# Exploring an antibody interface with defensin-like protein 226

The starting design is an antibody Fv that sits over a loop of defensin-like protein 226 from *Arabidopsis thaliana*. All structures and binding outcomes here are computed, not measured.

Target: KTKWGCDMNRPFPGKCGTNGKDTCISDIKKMPGAPKDLVVRCECSQRFVWKGYPPERLCKCQYDC

Starting design: VH: QVQLQQSGPRLVRPSQTLSLTCAISGDSVTGTRSLWSWIRQSPSRGLEWLGRTYYNTKWYDDYAVSVKSRITVNPDTSRNQFTLQLNSVTPEDTALYYCARLSPEGLSGPGSFDYWGQGTLVTVSS VL: QSALTQPASVSGSPGQSITISCTGTSSDIGGYDLVSWYQQHPDKAPKVLLYEVSERPSGVSSRFSGSKSGNTASLTISGLQAEDQADYHCSSVNKDERIVFGGGTKLTVL

Predicted complex (target, then binder):
């Protein structure tokens, strides 16, 4: 049984797009040290950036720790 | 370690231009995601953000609506500083003026005004 | 008139918790979760306590916490100490990407 209690909130370059949850899951799994079979659930939102900066997404994710 | 050092006159006559300088050490005026701002404080209005300048491939600026017609914030990359120019001052512009850095720190958005200059009390009086 | 409304003063005794509110319009505070709080002692520049509603910079005590619901943000100081006696200011990024401040709150520790 997976126990959800650990959070990881990270910004990444780019917009959430149409499948932001999946994009964020992929982003988290690609981080250095991520377990190969990591199970994570994510929500994606557009992060505030000042005028002139390229868009960013905020991945708010939970995983079993 | 970032430090902001202010300079400029403390007494300005009505209708003249208030000019203040903020010298930066420990960061660059073109620093990534650093926004360089002027803020003033008076008993009647509290803290009041006046405007900013920042660099990302070109210079961007923005100013509080209340002063937009009279204000300019200018960077100087060669001296690593930025200035406030407020034209046509009146006694209502009497205030303690600060320069400050807004840094994008944290996980989900811009940071805070994390470094402030020492403050310059400017009196506008005949 | 400040864009954000704070109580003019609050007080508390050592060891107690107090909360300072910061309320504005949806355009001034409701659009983003970009509220900061600053502590200011007499004759000193403000010092950041919280940013992005609830995030603490390194070196800021966990006694300071923050929250936001709708158009109202709150700073809570638990375990009040004498050195907490100061002015407290909130700020927000409004929908035009401009900074707006509250009117300030004087905290007295009795």
């Amino acid at each position: 049984k997976t126990k959800w209690g650990c959070d990881m909130n990270r910004p990444f370059p780019g917009k959430c797009g149409t499948n932001g949850k999946d994009t964020c899951i992929s982003d988290i799994k690609k981080m250095p040290g991520a377990p190969k079979d990591l199970v994570v659930r994510c929500e994606c939102s557009q992060r505030f950036v000042w005028k002139g900066y390229p868009p960013e997404r905020l991945c708010k994710c939970q995983y079993d720790c | 370690q970032v430090q902001l050092q202010q300079s400029g006159p403390r007494l300005v006559r009505p209708s003249q231009t208030l000019s203040l300088t903020c010298a930066i050490s420990g960061d660059s005026v073109t620093g990534t995601r650093s926004l360089w701002s002027w803020i003033r404080q008076s008993p009647s209005r509290g803290l009041e953000w006046l405007g900013r300048t920042y660099y990302n491939t070109k210079w961007y600026d923005d100013y509080a609506v209340s002063v937009k017609s009279r204000i300019t914030v200018n960077p100087d990359t060669s001296r690593n500083q930025f200035t406030l120019q407020l034209n046509s001052v009146t006694p209502e512009d009497t205030a303690l003026y600060y320069c400050a850095r807004l840094s994008p720190e944290g996980l989900s958005g811009p940071g805070s005004f994390d470094y402030w200059g020492q403050g310059t009390l400017v009196t506008v009086s005949s | 008139q400040s864009a954000l409304t704070q109580p003019a003063s609050v007080s508390g005794s050592p060891g107690q918790s107090i909360t300072i509110s910061c309320t504005g319009t949806s355009s001034d505070i409701g659009g983003y979760d970009l509220v900061s709080w600053y502590q200011q002692h007499p004759d000193k520049a403000p010092k950041v306590l919280l940013y992005e509603v609830s995030e603490r910079p390194s070196g800021v005590s966990s006694r300071f916490s923050g929250s936001k619901s709708g158009n109202t943000a709150s700073l809570t100081i638990s375990g009040l100490q004498a050195e907490d006696q100061a002015d407290y200011h909130c700020s927000s990024v409004n929908k035009d990407e401009r900074i707006v401040f509250g009117g300030g709150t004087k905290l007295t520790v009795l």

The prefixes H: and L: mark the antibody's heavy and light chains; unprefixed residues belong to the target. Numbering is sequential along each chain.

Trp50 lies at the centre of the site, surrounded by H:Leu35, H:Arg52, H:Tyr54, H:Leu102, H:Pro110, L:Val93 and L:Glu97. Phe48 rests mainly against the light chain, while CDR-H2 covers Lys51 through Tyr53. Each candidate adds mutations to the parent sequence, meaning the best design so far.

## 1. Candidate at H:107, H:108 and L:31

The variant with H:leucine 107 to phenylalanine, H:serine 108 to glycine and L:glycine 31 to alanine is predicted to roughly preserve affinity. The parent stays.

H:Phe107 keeps leucine's contact with Asn9 and also reaches Leu58 and Lys60, but the H:Gly106 backbone loses its hydrogen bond to Arg47. These changes may cancel. H:108 still only grazes the target, and L:31 makes no lasting contact.

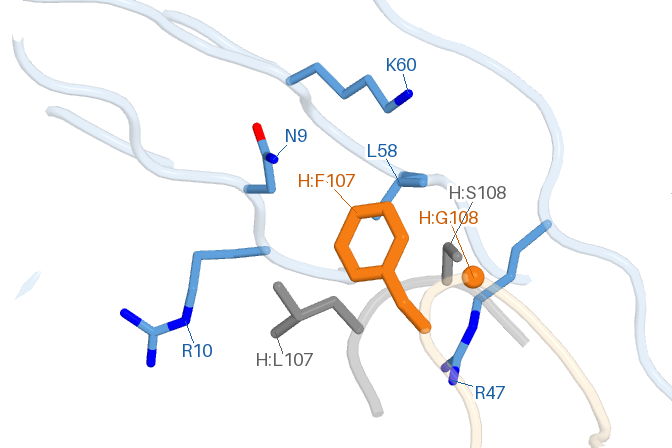
H:leucine 107 to phenylalanine and H:serine 108 to glycine, with old side chains gray, new ones orange, and target residues including Asn9, Leu58 and Lys60 blue. The close-ups each come from a single predicted structure, whose polar contacts are dashed; the text goes by what most predictions agree on, which may be fewer bonds.

## 2. Candidate at H:104, H:108 and L:97

With H:proline 104 to leucine, H:serine 108 to glycine and L:glutamate 97 to glutamine, predicted binding improves over the parent sequence. All three carry forward.

H:Leu104 meets Trp50 and Tyr53, where proline had no stable contact. The H:Gly108 backbone now hydrogen-bonds to Trp50 and Glu56; it did not in candidate 1, so context probably matters. L:Gln97, whose amide both donates and accepts hydrogen bonds, engages the backbone of Val49 as well as Lys51. Together these gains apparently outweigh H:Arg33 losing Tyr53 and its salt bridge to Glu56.

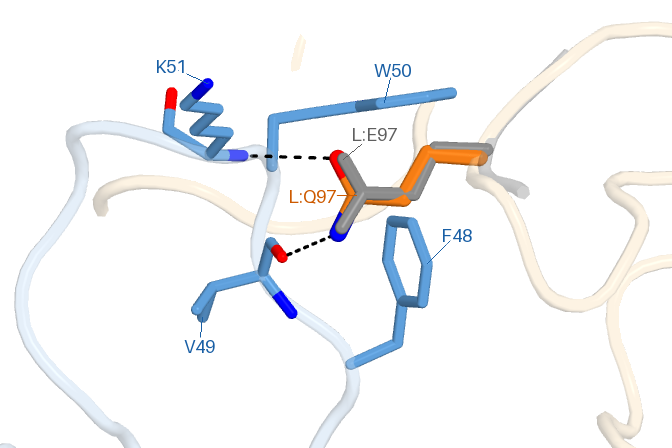
L:glutamate 97 to glutamine beside Phe48, Val49, Trp50 and Lys51.

## 3. Candidate at H:108, H:110, L:34 and L:97

As for H:glycine 108 to isoleucine, H:proline 110 to leucine, L:leucine 34 to methionine and L:glutamine 97 to valine, modelled binding suffers. The parent is kept.

The pose shifts. H:Ile108 engages Arg47 and Phe48 instead of Trp50 and Glu56, while the other mutated positions all lose Phe48. Valine also lacks glutamine's hydrogen-bonding group. A branched side chain at H:108 may obstruct the close backbone approach that glycine allows.

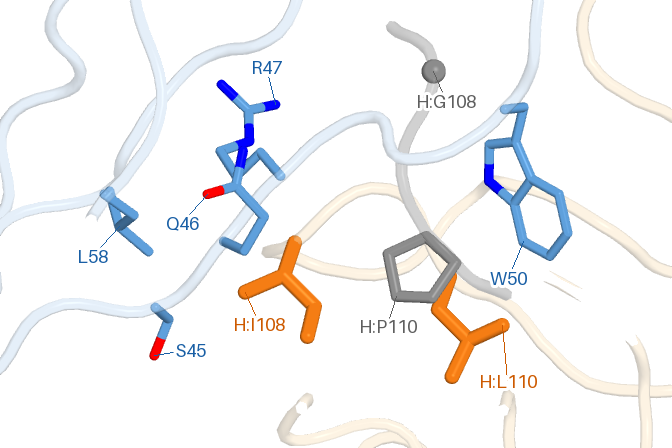
H:glycine 108 to isoleucine and H:proline 110 to leucine near Arg47 and Trp50, with the old binder overlaid on the new pose.

## 4. Candidate at H:56, H:105 and H:107

The variant combining H:asparagine 56 to arginine, H:glutamate 105 to threonine and H:leucine 107 to tyrosine is predicted to enhance affinity. It becomes the parent sequence.

H:Arg56 trades a hydrogen bond to Gly52 for packing along Gly52, Tyr53 and Pro54. H:Thr105 hydrogen-bonds through backbone and side chain to Arg47, which glutamate only brushed. The broader H:Tyr107 keeps the parent's contacts with Pro13 and Glu56, adding Phe12 and a backbone hydrogen bond to Glu56. Any of these could contribute.

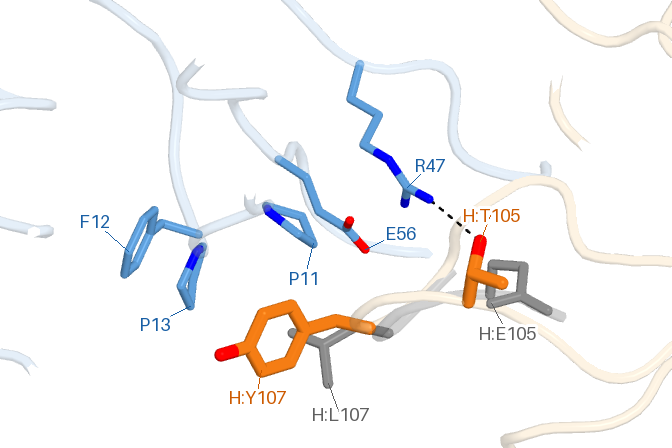
H:leucine 107 to tyrosine and H:glutamate 105 to threonine with Phe12, Pro13, Arg47 and Glu56.

## 5. Candidate at H:105, L:31 and L:97

After H:threonine 105 to proline, L:glycine 31 to alanine and L:glutamine 97 to glutamate, computed binding deteriorates, so the parent stands.

Proline, with neither a hydroxyl nor a backbone NH, loses the hydrogen bonds to Arg47. Nearby, H:Tyr107 releases Phe12 and H:Gly108 loses its bond to Trp50, suggesting a disturbed loop. L:Glu97 gives up Val49, and L:Ala31 again has no lasting contact.

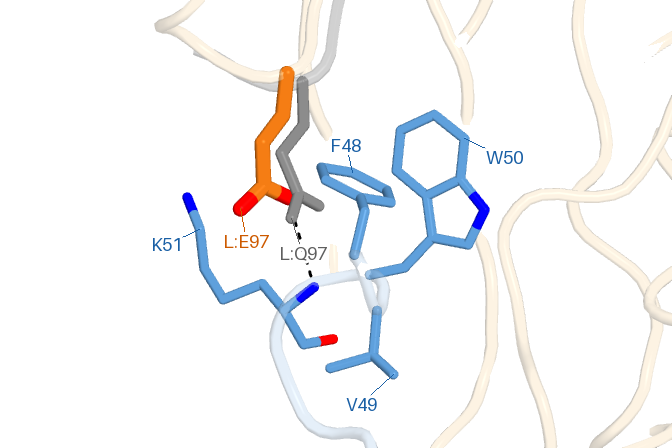
L:glutamine 97 to glutamate beside Phe48 through Lys51.

## 6. Candidate at H:52, L:34 and L:97

In the case of H:arginine 52 to tyrosine, L:leucine 34 to phenylalanine and L:glutamine 97 to valine, predicted binding suffers. None is retained.

H:Tyr52 touches Trp50 as arginine did, and L:Phe34 adds Trp50 to its Phe48 contact. L:Val97 keeps the packing but loses the hydrogen bonds to Val49 and Lys51. Extra hydrophobic contact, even with a new salt bridge from L:Asp33 to Lys60, seems not to compensate.

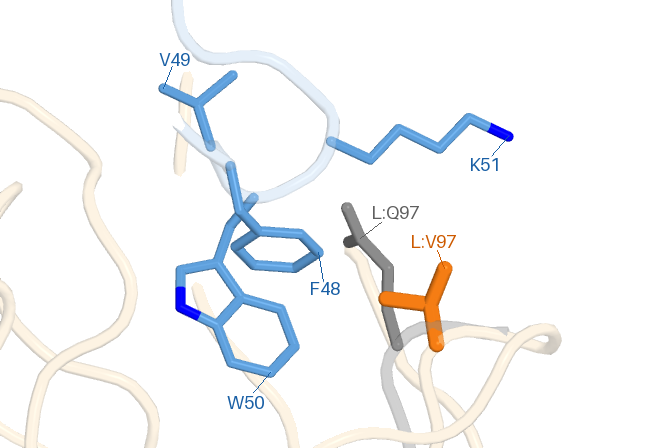
L:glutamine 97 to valine beside Phe48 through Lys51.

## 7. Candidate at L:32, L:93 and L:97

The variant with L:tyrosine 32 to valine, L:valine 93 to phenylalanine and L:glutamine 97 to isoleucine is predicted to lower affinity sharply. The parent stays.

In the parent, all three positions touch Phe48, and the latter two also touch Trp50. The candidate cannot be placed reliably, so its contacts offer no explanation. Disrupted packing around those rings is only a possibility.

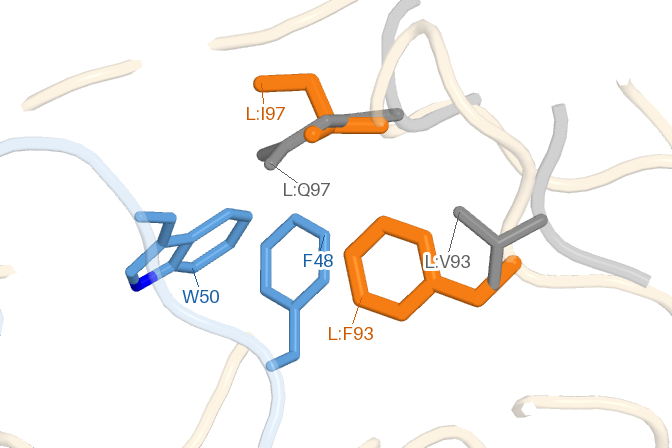
L:glutamine 97 to isoleucine and L:valine 93 to phenylalanine with Phe48 and Trp50, the old binder overlaid on the new pose.

## 8. Candidate at H:32, H:60 and L:52

With H:threonine 32 to methionine, H:tyrosine 60 to glutamine and L:glutamate 52 to tyrosine, modelled binding falls below the parent's. The mutations are dropped.

H:32 keeps its backbone hydrogen bond to Tyr53. H:Gln60 retains Lys51 but loses Gly52, and neutral L:Tyr52 cannot replace glutamate's salt bridge to Arg47. H:Tyr107 also leaves Phe12 and Pro13, so lost charge pairing and lost packing may share the cost.

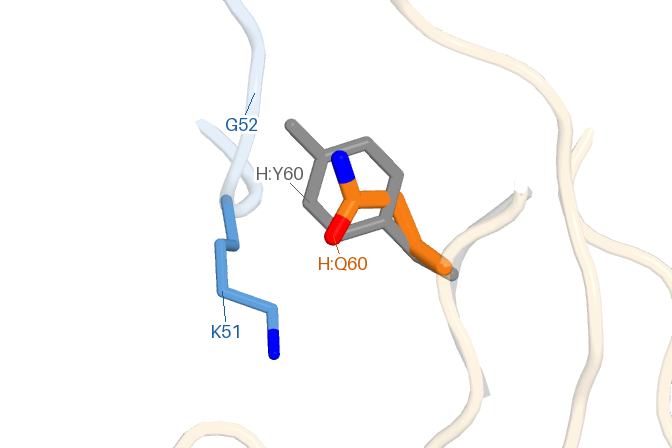
H:tyrosine 60 to glutamine beside Lys51 and Gly52.

## 9. Candidate at H:56, H:107 and L:97

As for H:arginine 56 to asparagine, H:tyrosine 107 to leucine and L:glutamine 97 to glutamate, binding is expected to suffer. The parent remains.

Each mutation restores a starting residue. H:Asn56 regains its hydrogen bond to Gly52 but loses Pro54, H:Leu107 lacks tyrosine's packing, and L:Glu97 again loses Val49. This supports the earlier mutations as a group without separating their effects.

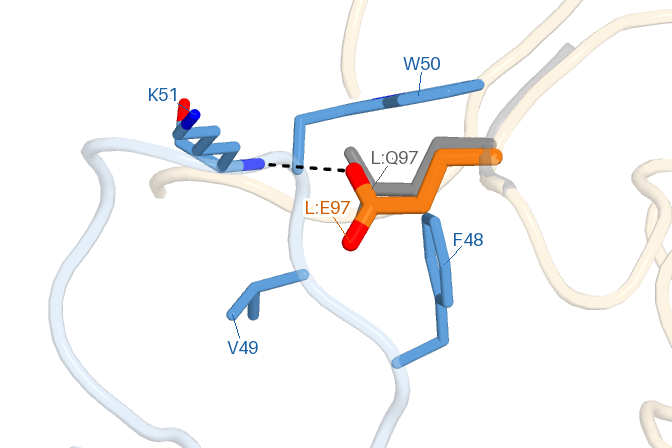
L:glutamine 97 to glutamate with Phe48, Val49, Trp50 and Lys51.

## 10. Candidate at H:112, L:34, L:94 and L:95

The variant combining H:serine 112 to isoleucine, L:leucine 34 to alanine, L:asparagine 94 to aspartate and L:lysine 95 to aspartate is predicted to enhance affinity slightly. It becomes the parent sequence.

The shorter L:Ala34 gives up Phe48, while L:Ile99 gains contact with Trp50. The other mutated positions make no consistent contact before or after, so the contacts do not clearly explain this small gain.

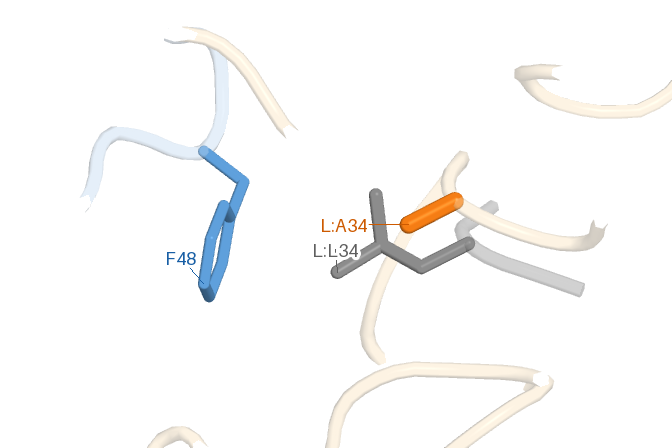
L:leucine 34 to alanine near Phe48.

## 11. Candidate at H:52, H:107, H:109 and L:52

After H:arginine 52 to methionine, H:tyrosine 107 to threonine, H:glycine 109 to methionine and L:glutamate 52 to glutamine, predicted binding deteriorates greatly. The parent is kept.

H:Met52 still touches Trp50, but H:Met109 trades a backbone hydrogen bond to that residue for packing against Val49 and Tyr53. The small H:Thr107 abandons Phe12, Pro13 and Glu56. Although its backbone bonds to Arg47, that arginine loses its links to H:Thr105 and its salt bridge to L:52. These losses probably compound.

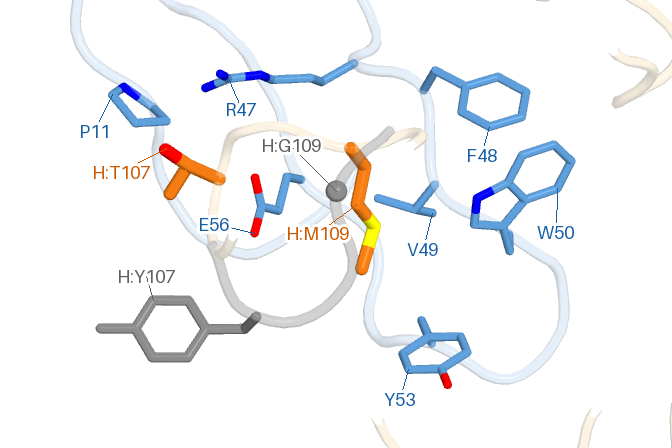
H:tyrosine 107 to threonine and H:glycine 109 to methionine near Arg47, Val49, Trp50 and Tyr53, with the old binder overlaid on the new pose.

## 12. Candidate at H:104, H:107, L:93 and L:97

In the case of H:leucine 104 to valine, H:tyrosine 107 to histidine, L:valine 93 to methionine and L:glutamine 97 to serine, computed binding suffers severely. None carries forward.

H:Val104 only skims Trp50 and Tyr53, and H:His107 keeps Glu56 but loses Phe12 and Pro13. L:Ser97 retains just Phe48, while L:Met93 preserves valine's contacts. The shortened side chains plausibly lack the reach to fill the interface.

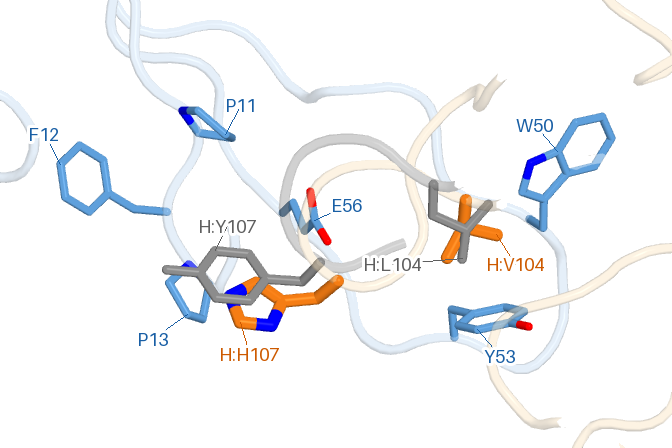
H:tyrosine 107 to histidine and H:leucine 104 to valine with Phe12, Pro13, Trp50, Tyr53 and Glu56.

## 13. Candidate at H:54, H:56 and L:33

The variant with H:tyrosine 54 to glutamine, H:arginine 56 to tryptophan and L:aspartate 33 to tyrosine is predicted to lower affinity. The parent stands.

H:Gln54 keeps the hydrogen bond to the Lys51 backbone but loses ring packing against Tyr53. L:Tyr33 replaces the parent's salt bridge to Lys60 with packing against Leu58 and Lys60, and H:Arg52 now lies near the like-charged Lys51. H:Trp56 adds Pro54 and a hydrogen bond to Gly52, apparently too little in return.

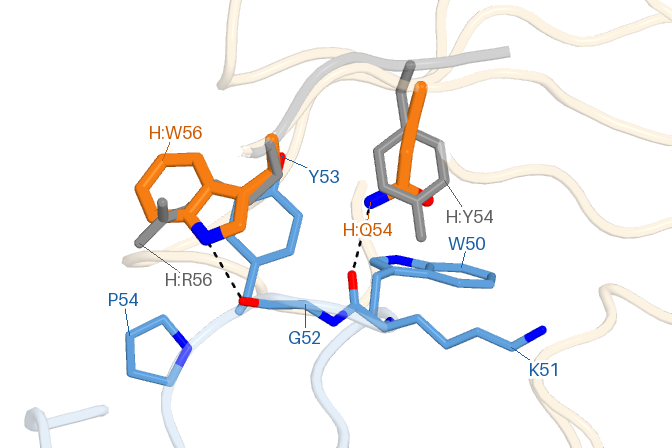
H:arginine 56 to tryptophan and H:tyrosine 54 to glutamine beside Trp50 through Pro54.

## 14. Candidate at H:106, L:32 and L:97

With H:glycine 106 to leucine, L:tyrosine 32 to aspartate and L:glutamine 97 to arginine, modelled binding deteriorates versus the parent, which is retained.

H:Leu106 engages Pro11 and Arg47, which glycine only grazed, but H:Thr105 loses its hydrogen bonds to Arg47 and H:Leu104 leaves Trp50. L:Asp32 still touches Phe48. L:Arg97 keeps the bond to Val49 but now merely rests against Lys51. The new contacts may displace more useful ones.

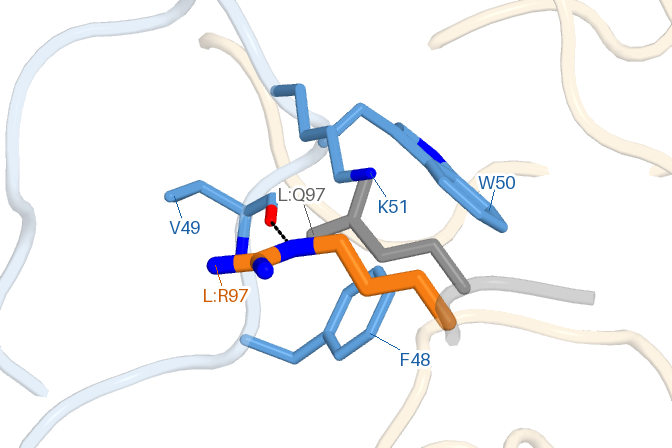
L:glutamine 97 to arginine beside Phe48 through Lys51.

## The resulting design

Candidate 10 is the best overall, carrying its own mutations and those of candidates 2 and 4. Its predicted binding is far better than the starting design's, with moderate confidence in the modelled interface.

Final design: VH: QVQLQQSGPRLVRPSQTLSLTCAISGDSVTGTRSLWSWIRQSPSRGLEWLGRTYYRTKWYDDYAVSVKSRITVNPDTSRNQFTLQLNSVTPEDTALYYCARLSLTGYGGPGIFDYWGQGTLVTVSS VL: QSALTQPASVSGSPGQSITISCTGTSSDIGGYDAVSWYQQHPDKAPKVLLYEVSERPSGVSSRFSGSKSGNTASLTISGLQAEDQADYHCSSVDDDQRIVFGGGTKLTVL

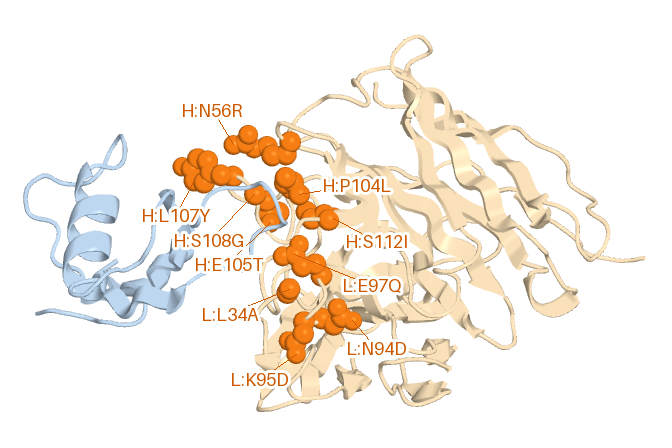
The final complex, with the target pale blue, the binder pale orange and side chains that differ from the start as orange spheres.

## What this target wants

Because mutations always come in groups, preferences at single positions are inferences. The predictions favor enclosing Trp50 and Phe48 in nonpolar surface from H:Leu35, H:Leu102, H:Leu104, H:Pro110, L:Tyr32, L:Val93 and L:Ile99. They also favor hydrogen bonds along that loop, from an amide side chain at L:97 and glycine backbones at H:108 and H:109.

Around this core, they favor tyrosine at H:107 against Phe12 and Pro13, and H:Tyr54, H:Arg56 and H:Tyr60 over Lys51 through Tyr53. Arg47 suits a hydroxyl at H:105 and an acid at L:52, while Lys60 suits an acid at L:33.

The predictions disfavor combinations that add bulk to the CDR-H3 glycines, shorten H:104 or H:107, remove those acids or replace L:Gln97. Added hydrophobic contact repeatedly fails to make up for lost hydrogen bonds and salt bridges.